Designing a minibinder against a Saccharothrix DUF1579 protein

The target was a DUF1579 domain-containing protein from Saccharothrix, and the sequence used may represent one domain of it. The site lay mostly on strands and loops, with a hydrophobic patch bordered by polar and charged side chains. All structures and binding outcomes here were computed, and none was measured in an assay.

Target sequence: MTKPLDRRSMLRVSALTGLVGAAGVGTVAPALADPRRPDGAGPDGNSPDGTGRDGTGTNRLRRIPGLWEATLVIQEQQRRELALWNLSEDGMFLHTGDNGGTGFGRWERSGLSTFTVTFREFVLTAEGALEGQLRIRETCTFTGADTIEVSSVARFFTPEGSLLGTFHATGTGSRVND

Starting binder, 65 residues: MTIKEVEKLFVERAEEVVKNSPPEEKEERGKELTQKIIDEYGVPNRDQQRFFLLLLRVLYKDRQQ

Structure prediction before any mutation:
Amino acid sequence: MTKPLDRRSMLRVSALTGLVGAAGVGTVAPALADPRRPDGAGPDGNSPDGTGRDGTGTNRLRRIPGLWEATLVIQEQQRRELALWNLSEDGMFLHTGDNGGTGFGRWERSGLSTFTVTFREFVLTAEGALEGQLRIRETCTFTGADTIEVSSVARFFTPEGSLLGTFHATGTGSRVND
Amino acid sequence: MTIKEVEKLFVERAEEVVKNSPPEEKEERGKELTQKIIDEYGVPNRDQQRFFLLLLRVLYKDRQQ
């Protein structure tokens, strides 16, 4: 049984804006003392003396899986949104926002300090009728071992597949260490 | 006033604003109204995004006439 309108109900939108101002690289291991030569050195785990794992290139791949908390500013709304993310080892992505919406998708490493997220969220009326679907893509760049910058584009579609609009967000995220 | 009553009021006002706005200003004026209604009626954070989605539908319907 469908509900008549989209004017009441809990719209669940993690609308995000991503005018990315060259924030594509948060931390790039300097190619200096221990560039962890991914091709030439092989991953023996032997680094020059004094190598740390954070910011030095000793651990060139940032650890992505885990529980994260993100704060996003939606450009079209000039609002902040808090979100919790679960990034599973097998590439699954779960999202919940402070508006109660839930999204499901996948994450994929895209570089030494970057990963992308692609996910969807149904938007329902209070009575459970389908109002539409958000399709969101995010680019995340590490700025530290447990911190990221986020750039995102969200598109809102009717159930029939028509695009109603696009939202852009930027923000930051931090790993929840529990 | 319930959130559903505010939503109805918003849609009616948004339709009027968008209909009476020049084509290139419809989105901006719609967004301004949306924020004004959110502020005026104290729309809770969890419900605020819903109004921006309602605006998208109003804009879409306006383009369909």

The starting binder relied mainly on its third helix, where Phe52, Leu53, Leu56 and Tyr60 covered a patch that included target Val123, Phe156, Leu164 and Phe167. Around it, binder Gln49 hydrogen-bonded to target Asn99, binder Arg57 to the backbone of target Glu131, and binder Lys4 formed a salt bridge with target Glu127. Each design was made by editing the best binder so far, called the reference, and was compared with it.

1. Think of Gln35Phe/Leu56Ala as a large upgrade to predicted binding. On helix 2, Gln35 had made no steady contact, whereas Phe35 lay against target Gln77 and Gln78. On helix 3, Leu56 had touched target Phe156, Leu164, Gly165 and Phe167, while Ala56 kept only Leu164. The binder shifted, and its Gln49 gained contacts with target Gln77 and Arg79. The smaller side chain may have let the helix settle while the ring added a foothold, though neither edit was tested alone. This became the reference.

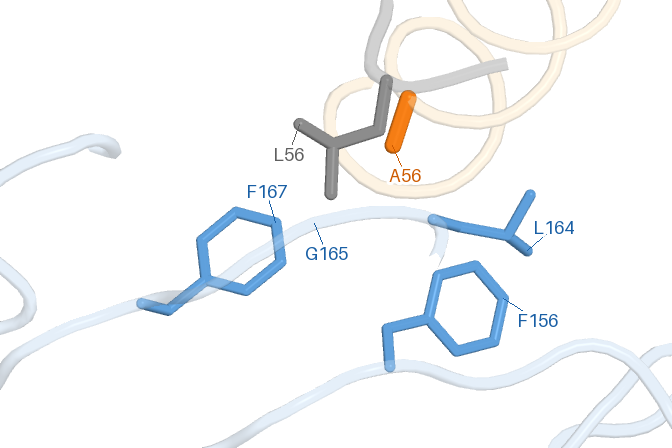
Leu56Ala beside target Phe156, Leu164, Gly165 and Phe167, with the old side chain in gray, the new one in orange and target residues in blue. In every panel, a dashed line is a polar contact in that particular model; only those that persist from model to model count as bonds in the text.

2. Lys4Glu/Arg13Gln: predicted binding held about steady versus the reference. Both edits were on helix 1. In the reference, Lys4 no longer had its salt bridge and simply rested on target Ala126. Glu4 did the same, despite bringing a like charge near target Glu127. Neither residue at binder position 13 made steady contact, so little seemed to be at stake. The edits were not kept.

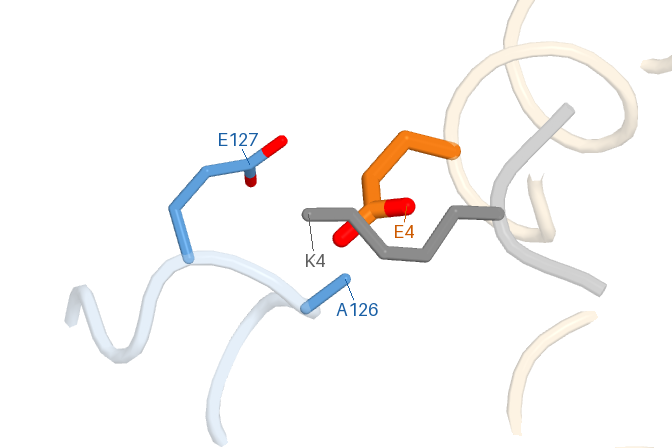
Lys4Glu with target Ala126 and Glu127.

3. The predicted affinity for Gln49Tyr/Phe52His/Tyr60Phe/Arg63Val was severely compromised. All four edits lay on helix 3, and the binder moved. Tyr49 rested on target Asn99, giving up the glutamine's hydrogen bonds to target Gln77 and Arg79. His52 kept target Gln77 but lost Phe167. Phe60 still packed, but lacked the hydroxyl to bond with target Ser162, and Val63 lost the arginine's faint contacts. These combined losses probably explained the drop, and the reference stood.

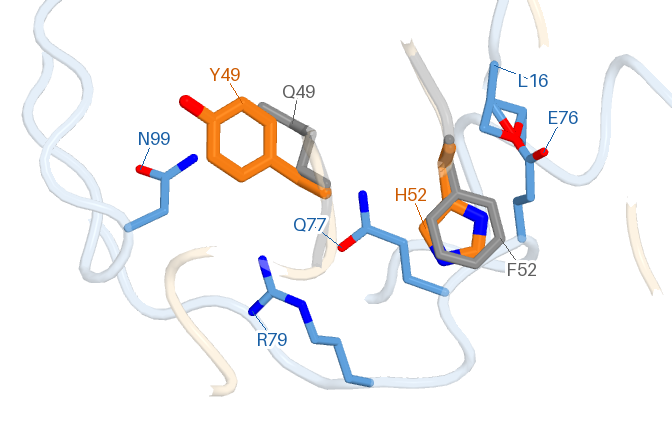
Gln49Tyr and Phe52His near target Gln77, Arg79 and Asn99, with the old binder laid onto the new pose.

4. Phe35Tyr/Arg46Asn amounted to a large downgrade in modelled binding. Tyr35 hydrogen-bonded to target Gln78 but lost the packing on Gln77. Asn46, on helix 3, bonded to the backbone of target Asp98, which the arginine had only grazed. As the binder shifted, its Gln49 traded target Arg79 for Asn99. The new hydrogen bonds may not have repaid the lost packing, since exposed polar groups already bond well to water. Both edits were dropped.

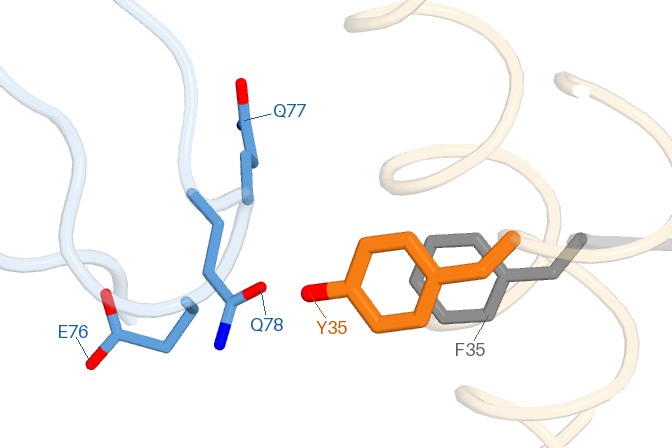
Phe35Tyr with target Glu76, Gln77 and Gln78.

5. Asn45Trp/Arg57Tyr: predicted binding deteriorated sharply. Asn45, on helix 3, had bonded to the backbone of target Arg80. Trp45 spread over target Arg79, Arg80, Glu81 and Asp98, hydrogen-bonding to the last. Tyr57 replaced a salt bridge to target Glu131 with a backbone bond and broad packing that reached target Phe156 and Leu164. The added contacts did not explain the loss, although two bulky rings may have forced the accompanying shift into a poorer fit. The reference stayed.

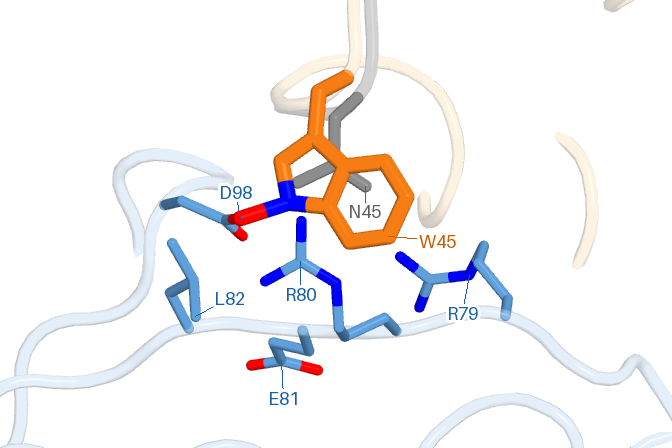
Asn45Trp against target Arg79, Arg80, Glu81 and Asp98, with the old binder laid onto the new pose.

6. For Phe52Glu/Tyr60Leu, expected affinity was heavily compromised, and no reliable binding arrangement emerged. Phe52 had packed on target Gln77 and Phe167, and Tyr60 on target Ser162 and Leu164, with a hydrogen bond to the serine. Removing both rings and putting a carboxylate beside the hydrophobic patch plausibly undid the interface. Neither edit was retained.

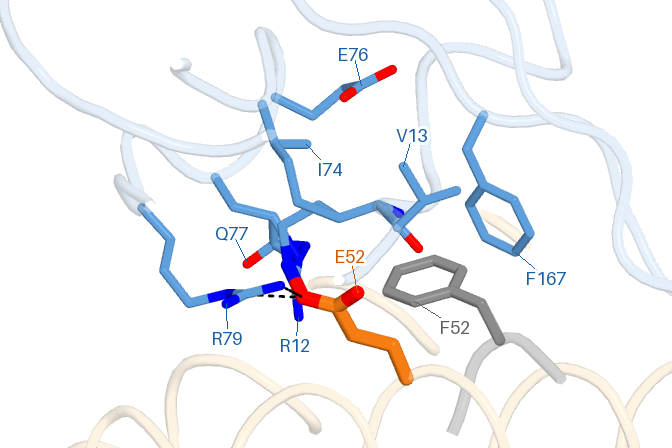
Phe52Glu with target residues including Gln77, Arg79 and Phe167.

7. Think of Lys4Glu/Lys31Arg/Asn45His/Leu53Phe as an upgrade to predicted binding. Phe53 kept the leucine's contacts with target Val123, Phe156 and Phe167 and also reached Leu134, apparently filling the patch better. His45 exchanged the backbone bond at target Arg80 for packing and a hydrogen bond on Asp98. Arg31, on helix 2, newly brushed target Glu76, and Glu4 behaved as in design 2. The binder shifted, its Gln49 leaving target Gln77 and Arg79 for Asn99. Positions 45 and 53 were the likeliest contributors, though neither was isolated. All four edits entered the new reference.

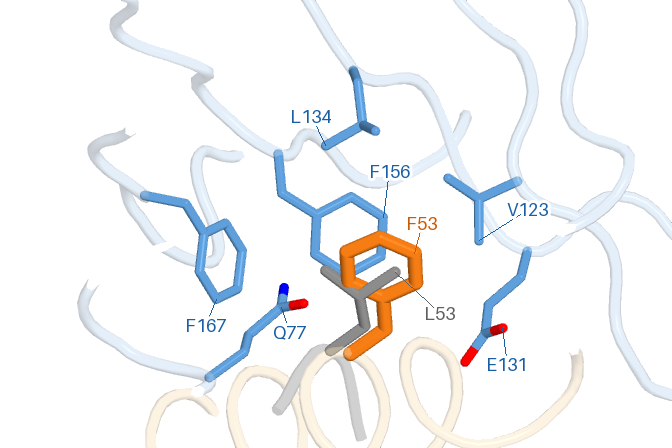
Leu53Phe among target Val123, Leu134, Phe156 and Phe167.

8. His45Arg/Arg57Glu: computed binding fell far below the reference. Arg45 formed a salt bridge with target Asp98 and a backbone bond to Arg80, but sat close to the positive target Arg79. Glu57 lost the arginine's bond to the backbone of target Glu131 and placed its own negative charge beside that glutamate. Repulsion at both places was a reasonable explanation. The binder shifted, and the edits were discarded.

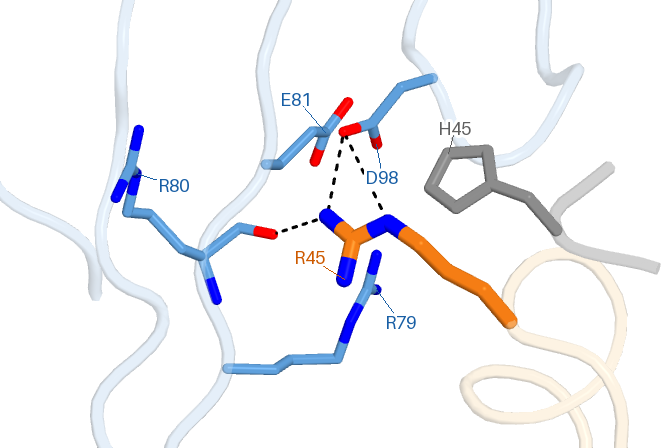
His45Arg with target Arg79, Arg80, Glu81 and Asp98.

9. Predicted affinity for Phe35Leu/Arg46Leu was compromised. Leu35 only skimmed target Gln77 and Gln78, where the ring had packed. Leu46 improved on the arginine's marginal contacts by resting on target Met10 and Asn99, and in the shifted complex binder Arg63 bonded to the backbone of target Leu164. These gains may not have replaced a flat ring lying on the two glutamines. The reference was unchanged.

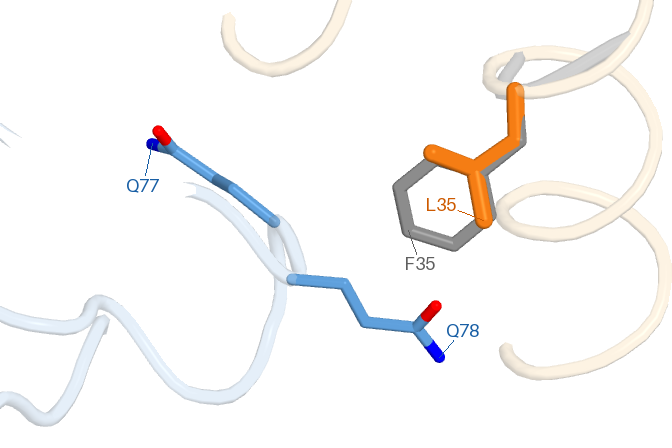
Phe35Leu by target Gln77 and Gln78, with the old binder laid onto the new pose.

10. Glu7Trp/Arg50Trp/Phe52Leu/Ala56Ser came out as a major downgrade to predicted binding, with no trustworthy placement of the binder. Glu7, on helix 1, had grazed target Ala126, and Arg50, on helix 3, had packed on it, so two tryptophans may have crowded that loop. Leu52 removed the ring from target Gln77, and Ser56 put a hydroxyl where alanine had met target Phe156 and Leu164. Any of these could have hurt, and none was kept.

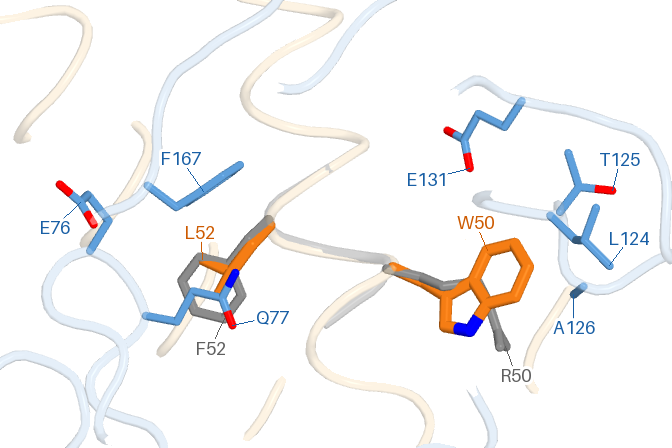
Arg50Trp and Phe52Leu near target Ala126, Gln77 and Phe167, with the variant laid onto the earlier design's pose.

11. Glu4Asp/Glu32Met/Phe52Trp/Phe53Gln: predicted binding deteriorated greatly, and the complex could not be modelled with confidence. Glu4 had rested on target Ala126, and Glu32, on helix 2, had made no steady contact. The stronger suspects were Gln53, a polar amide replacing the ring in the hydrophobic patch, and Trp52, which added bulk where phenylalanine had met target Gln77. The reference held.

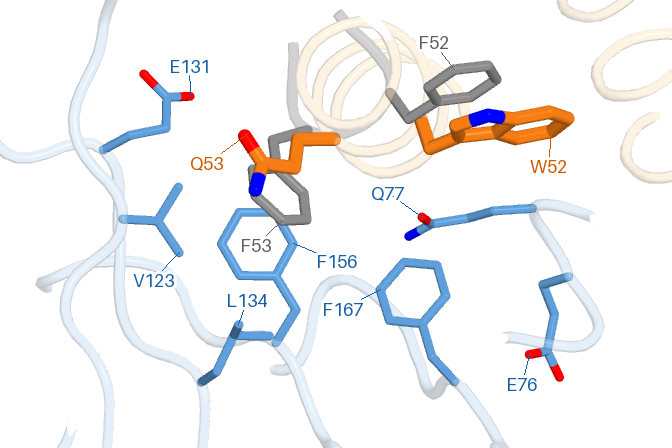
Phe53Gln and Phe52Trp with target Gln77, Val123, Leu134, Phe156 and Phe167.

12. The modelled affinity for Phe35Arg/His45Glu/Phe52Tyr/Ala56Leu was badly compromised. Arg35 swapped ring packing for backbone bonds to target Gln77 and Gln78. Glu45 lost the histidine's bond to target Asp98 and faced it with a like charge. Tyr52 added contacts with target Glu76 and Phe167 and a backbone bond to Gln77, while Leu56 regained target Gly165 and Phe167. The binder moved, and its Gln49 let go of target Asn99. Repulsion and renewed bulk probably outweighed the extra contacts, and the edits were set aside.

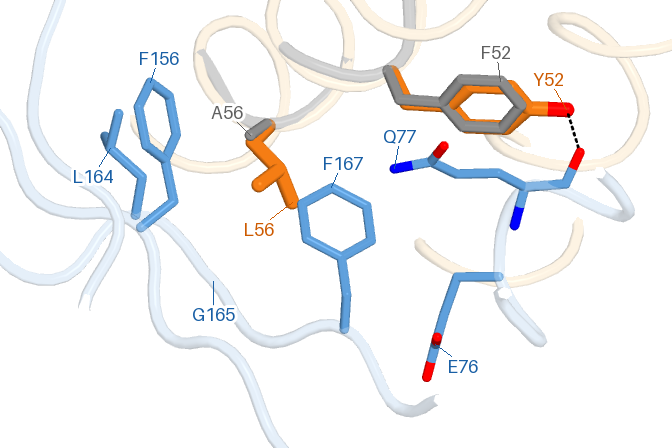
Phe52Tyr and Ala56Leu near target Gln77, Phe156, Leu164 and Phe167, with the old binder laid onto the new pose.

13. Think of Glu32Ala/Gln48Met/Phe53Tyr/Tyr60Lys as a large downgrade to expected binding. Position 32 stayed clear of the target, and Met48, like the glutamine, only brushed target Arg79. Tyr53 kept the phenylalanine's neighbours but brought a hydroxyl among them, probably at a cost in desolvation. Lys60 kept target Leu164 and bonded to the backbone of Leu163, but lost Ser162. Binder Gln49 regained its bond to target Arg79 as the complex shifted. The reference remained.

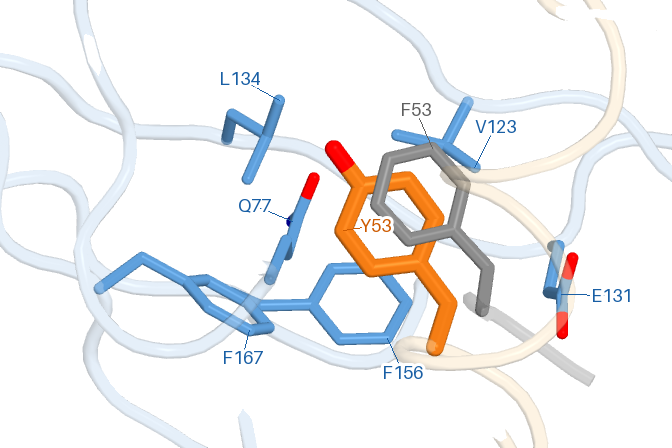
Phe53Tyr among target Val123, Leu134, Phe156 and Phe167.

14. Glu28Gln/Arg57Ser: predicted binding deteriorated. Position 28, on helix 2, made no steady contact before or after, which pointed toward position 57. Ser57 lost the bond to the backbone of target Glu131 and seemed too short to pack, only grazing target Glu131, Phe156 and Leu164. The binder shifted, and neither edit was carried on.

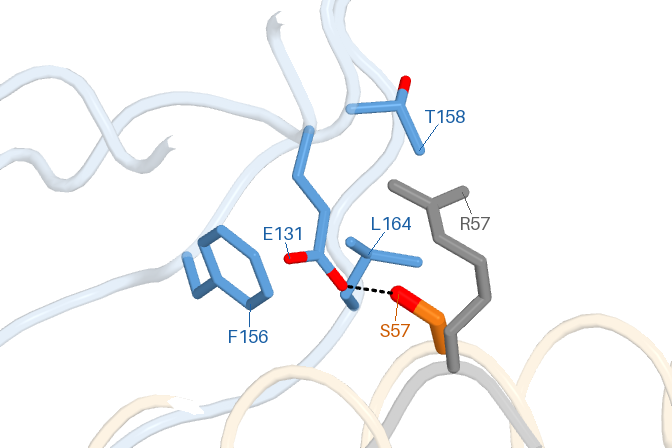
Arg57Ser with target Glu131, Phe156, Thr158 and Leu164.

15. For Glu4Tyr/Arg31His/Arg50Val/Ala56Lys, computed affinity was strongly compromised. Tyr4 moved from target Ala126 to Glu127, and His31 touched target Glu76 as lightly as the arginine had. Val50 gave up target Ala126 for faint contacts nearby. Lys56 laid a long, charged side chain on target Phe156, Gly165 and Phe167, likely a poor match for that nonpolar surface. In the shifted complex, binder Glu7 engaged target Ala126 and binder Gln49 packed on target Gln77. The edits were dropped.

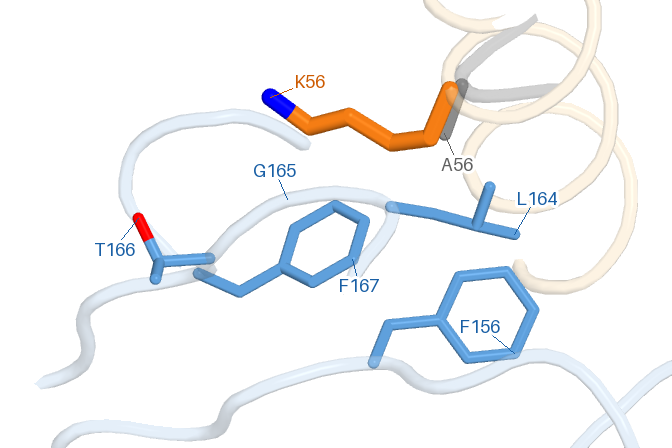
Ala56Lys against target Phe156, Leu164, Gly165 and Phe167.

16. Leu54Lys/Arg57Ile was an upgrade to predicted binding. On helix 3, Leu54 had scarcely reached target Glu131, whereas Lys54 packed on it and formed a salt bridge. Ile57 gave up the arginine's backbone bond but packed on target Glu131, Phe156 and Leu164. The pair seemed to divide the work, with lysine answering the charge and isoleucine covering the nonpolar surface, though neither was tried separately. This became the reference.

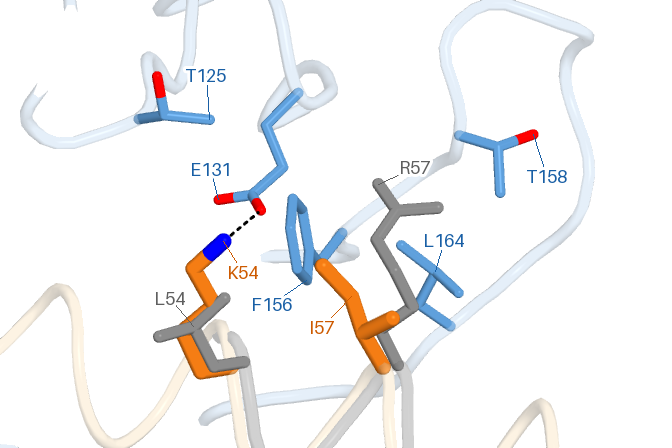
Arg57Ile and Leu54Lys with target Glu131, Phe156 and Leu164.

17. Glu7Asp/Tyr60Ile: predicted binding fell steeply, and no dependable complex was found. Glu7 had made only a glancing contact with target Ala126, whereas Tyr60 had packed on target Ser162 and Leu164. Losing that ring was the likelier cause, as a short, branched isoleucine would cover less of this edge. The edits were not kept.

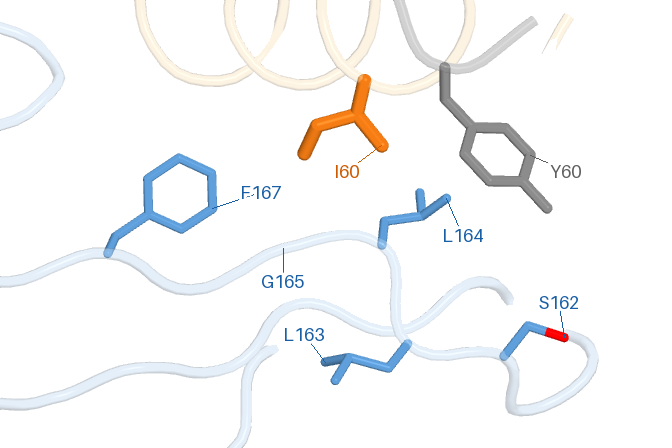
Tyr60Ile with target Ser162, Leu163, Leu164 and Phe167.

Design 16 was the best overall, with a confidently modelled interface and far better predicted binding than the start. It carried Lys4Glu/Lys31Arg/Gln35Phe/Asn45His/Leu53Phe/Leu54Lys/Leu56Ala/Arg57Ile.

Final binder: MTIEEVEKLFVERAEEVVKNSPPEEKEERGRELTFKIIDEYGVPHRDQQRFFFKLAIVLYKDRQQ

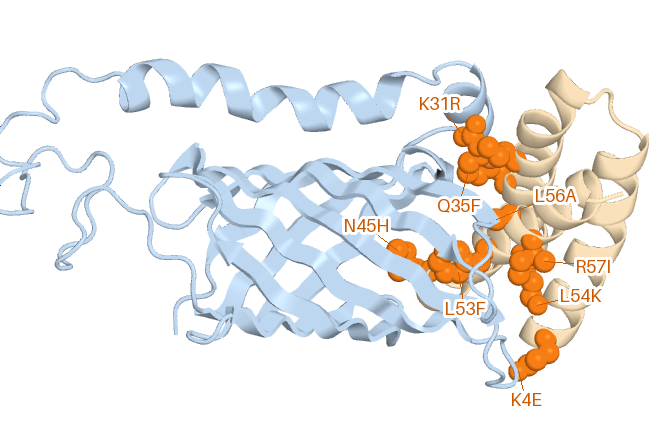
The whole final complex, with the target in pale blue, the binder in pale orange and side chains that differ from the start as orange spheres.

Since every design combined edits, the preferences at single positions remain inferences. The predictions favored a binder whose third helix covered the hydrophobic patch with Phe53 on target Val123, Leu134, Phe156 and Phe167, a small Ala56 on target Phe156, and a medium-sized hydrophobe, Ile57, on target Phe156 and Leu164. Aromatic rings held the flanks: Phe35 on target Arg7, Gln77 and Gln78, Phe52 on target Gln77, and Tyr60 on target Ser162 and Leu164. At the rim, the predictions favored His45 bonding to target Asp98, Gln49 bonding to target Gln77 and Asn99, and a positive Lys54 paired with target Glu131, while Arg50 rested on target Ala126.

They argued against replacing the rings at binder positions 35, 52, 53 and 60, even with other aromatics, and against bulk or polarity at 56. They also disfavored like charges beside target Arg79, Asp98 or Glu131, although one near the peripheral target Glu127 was tolerated.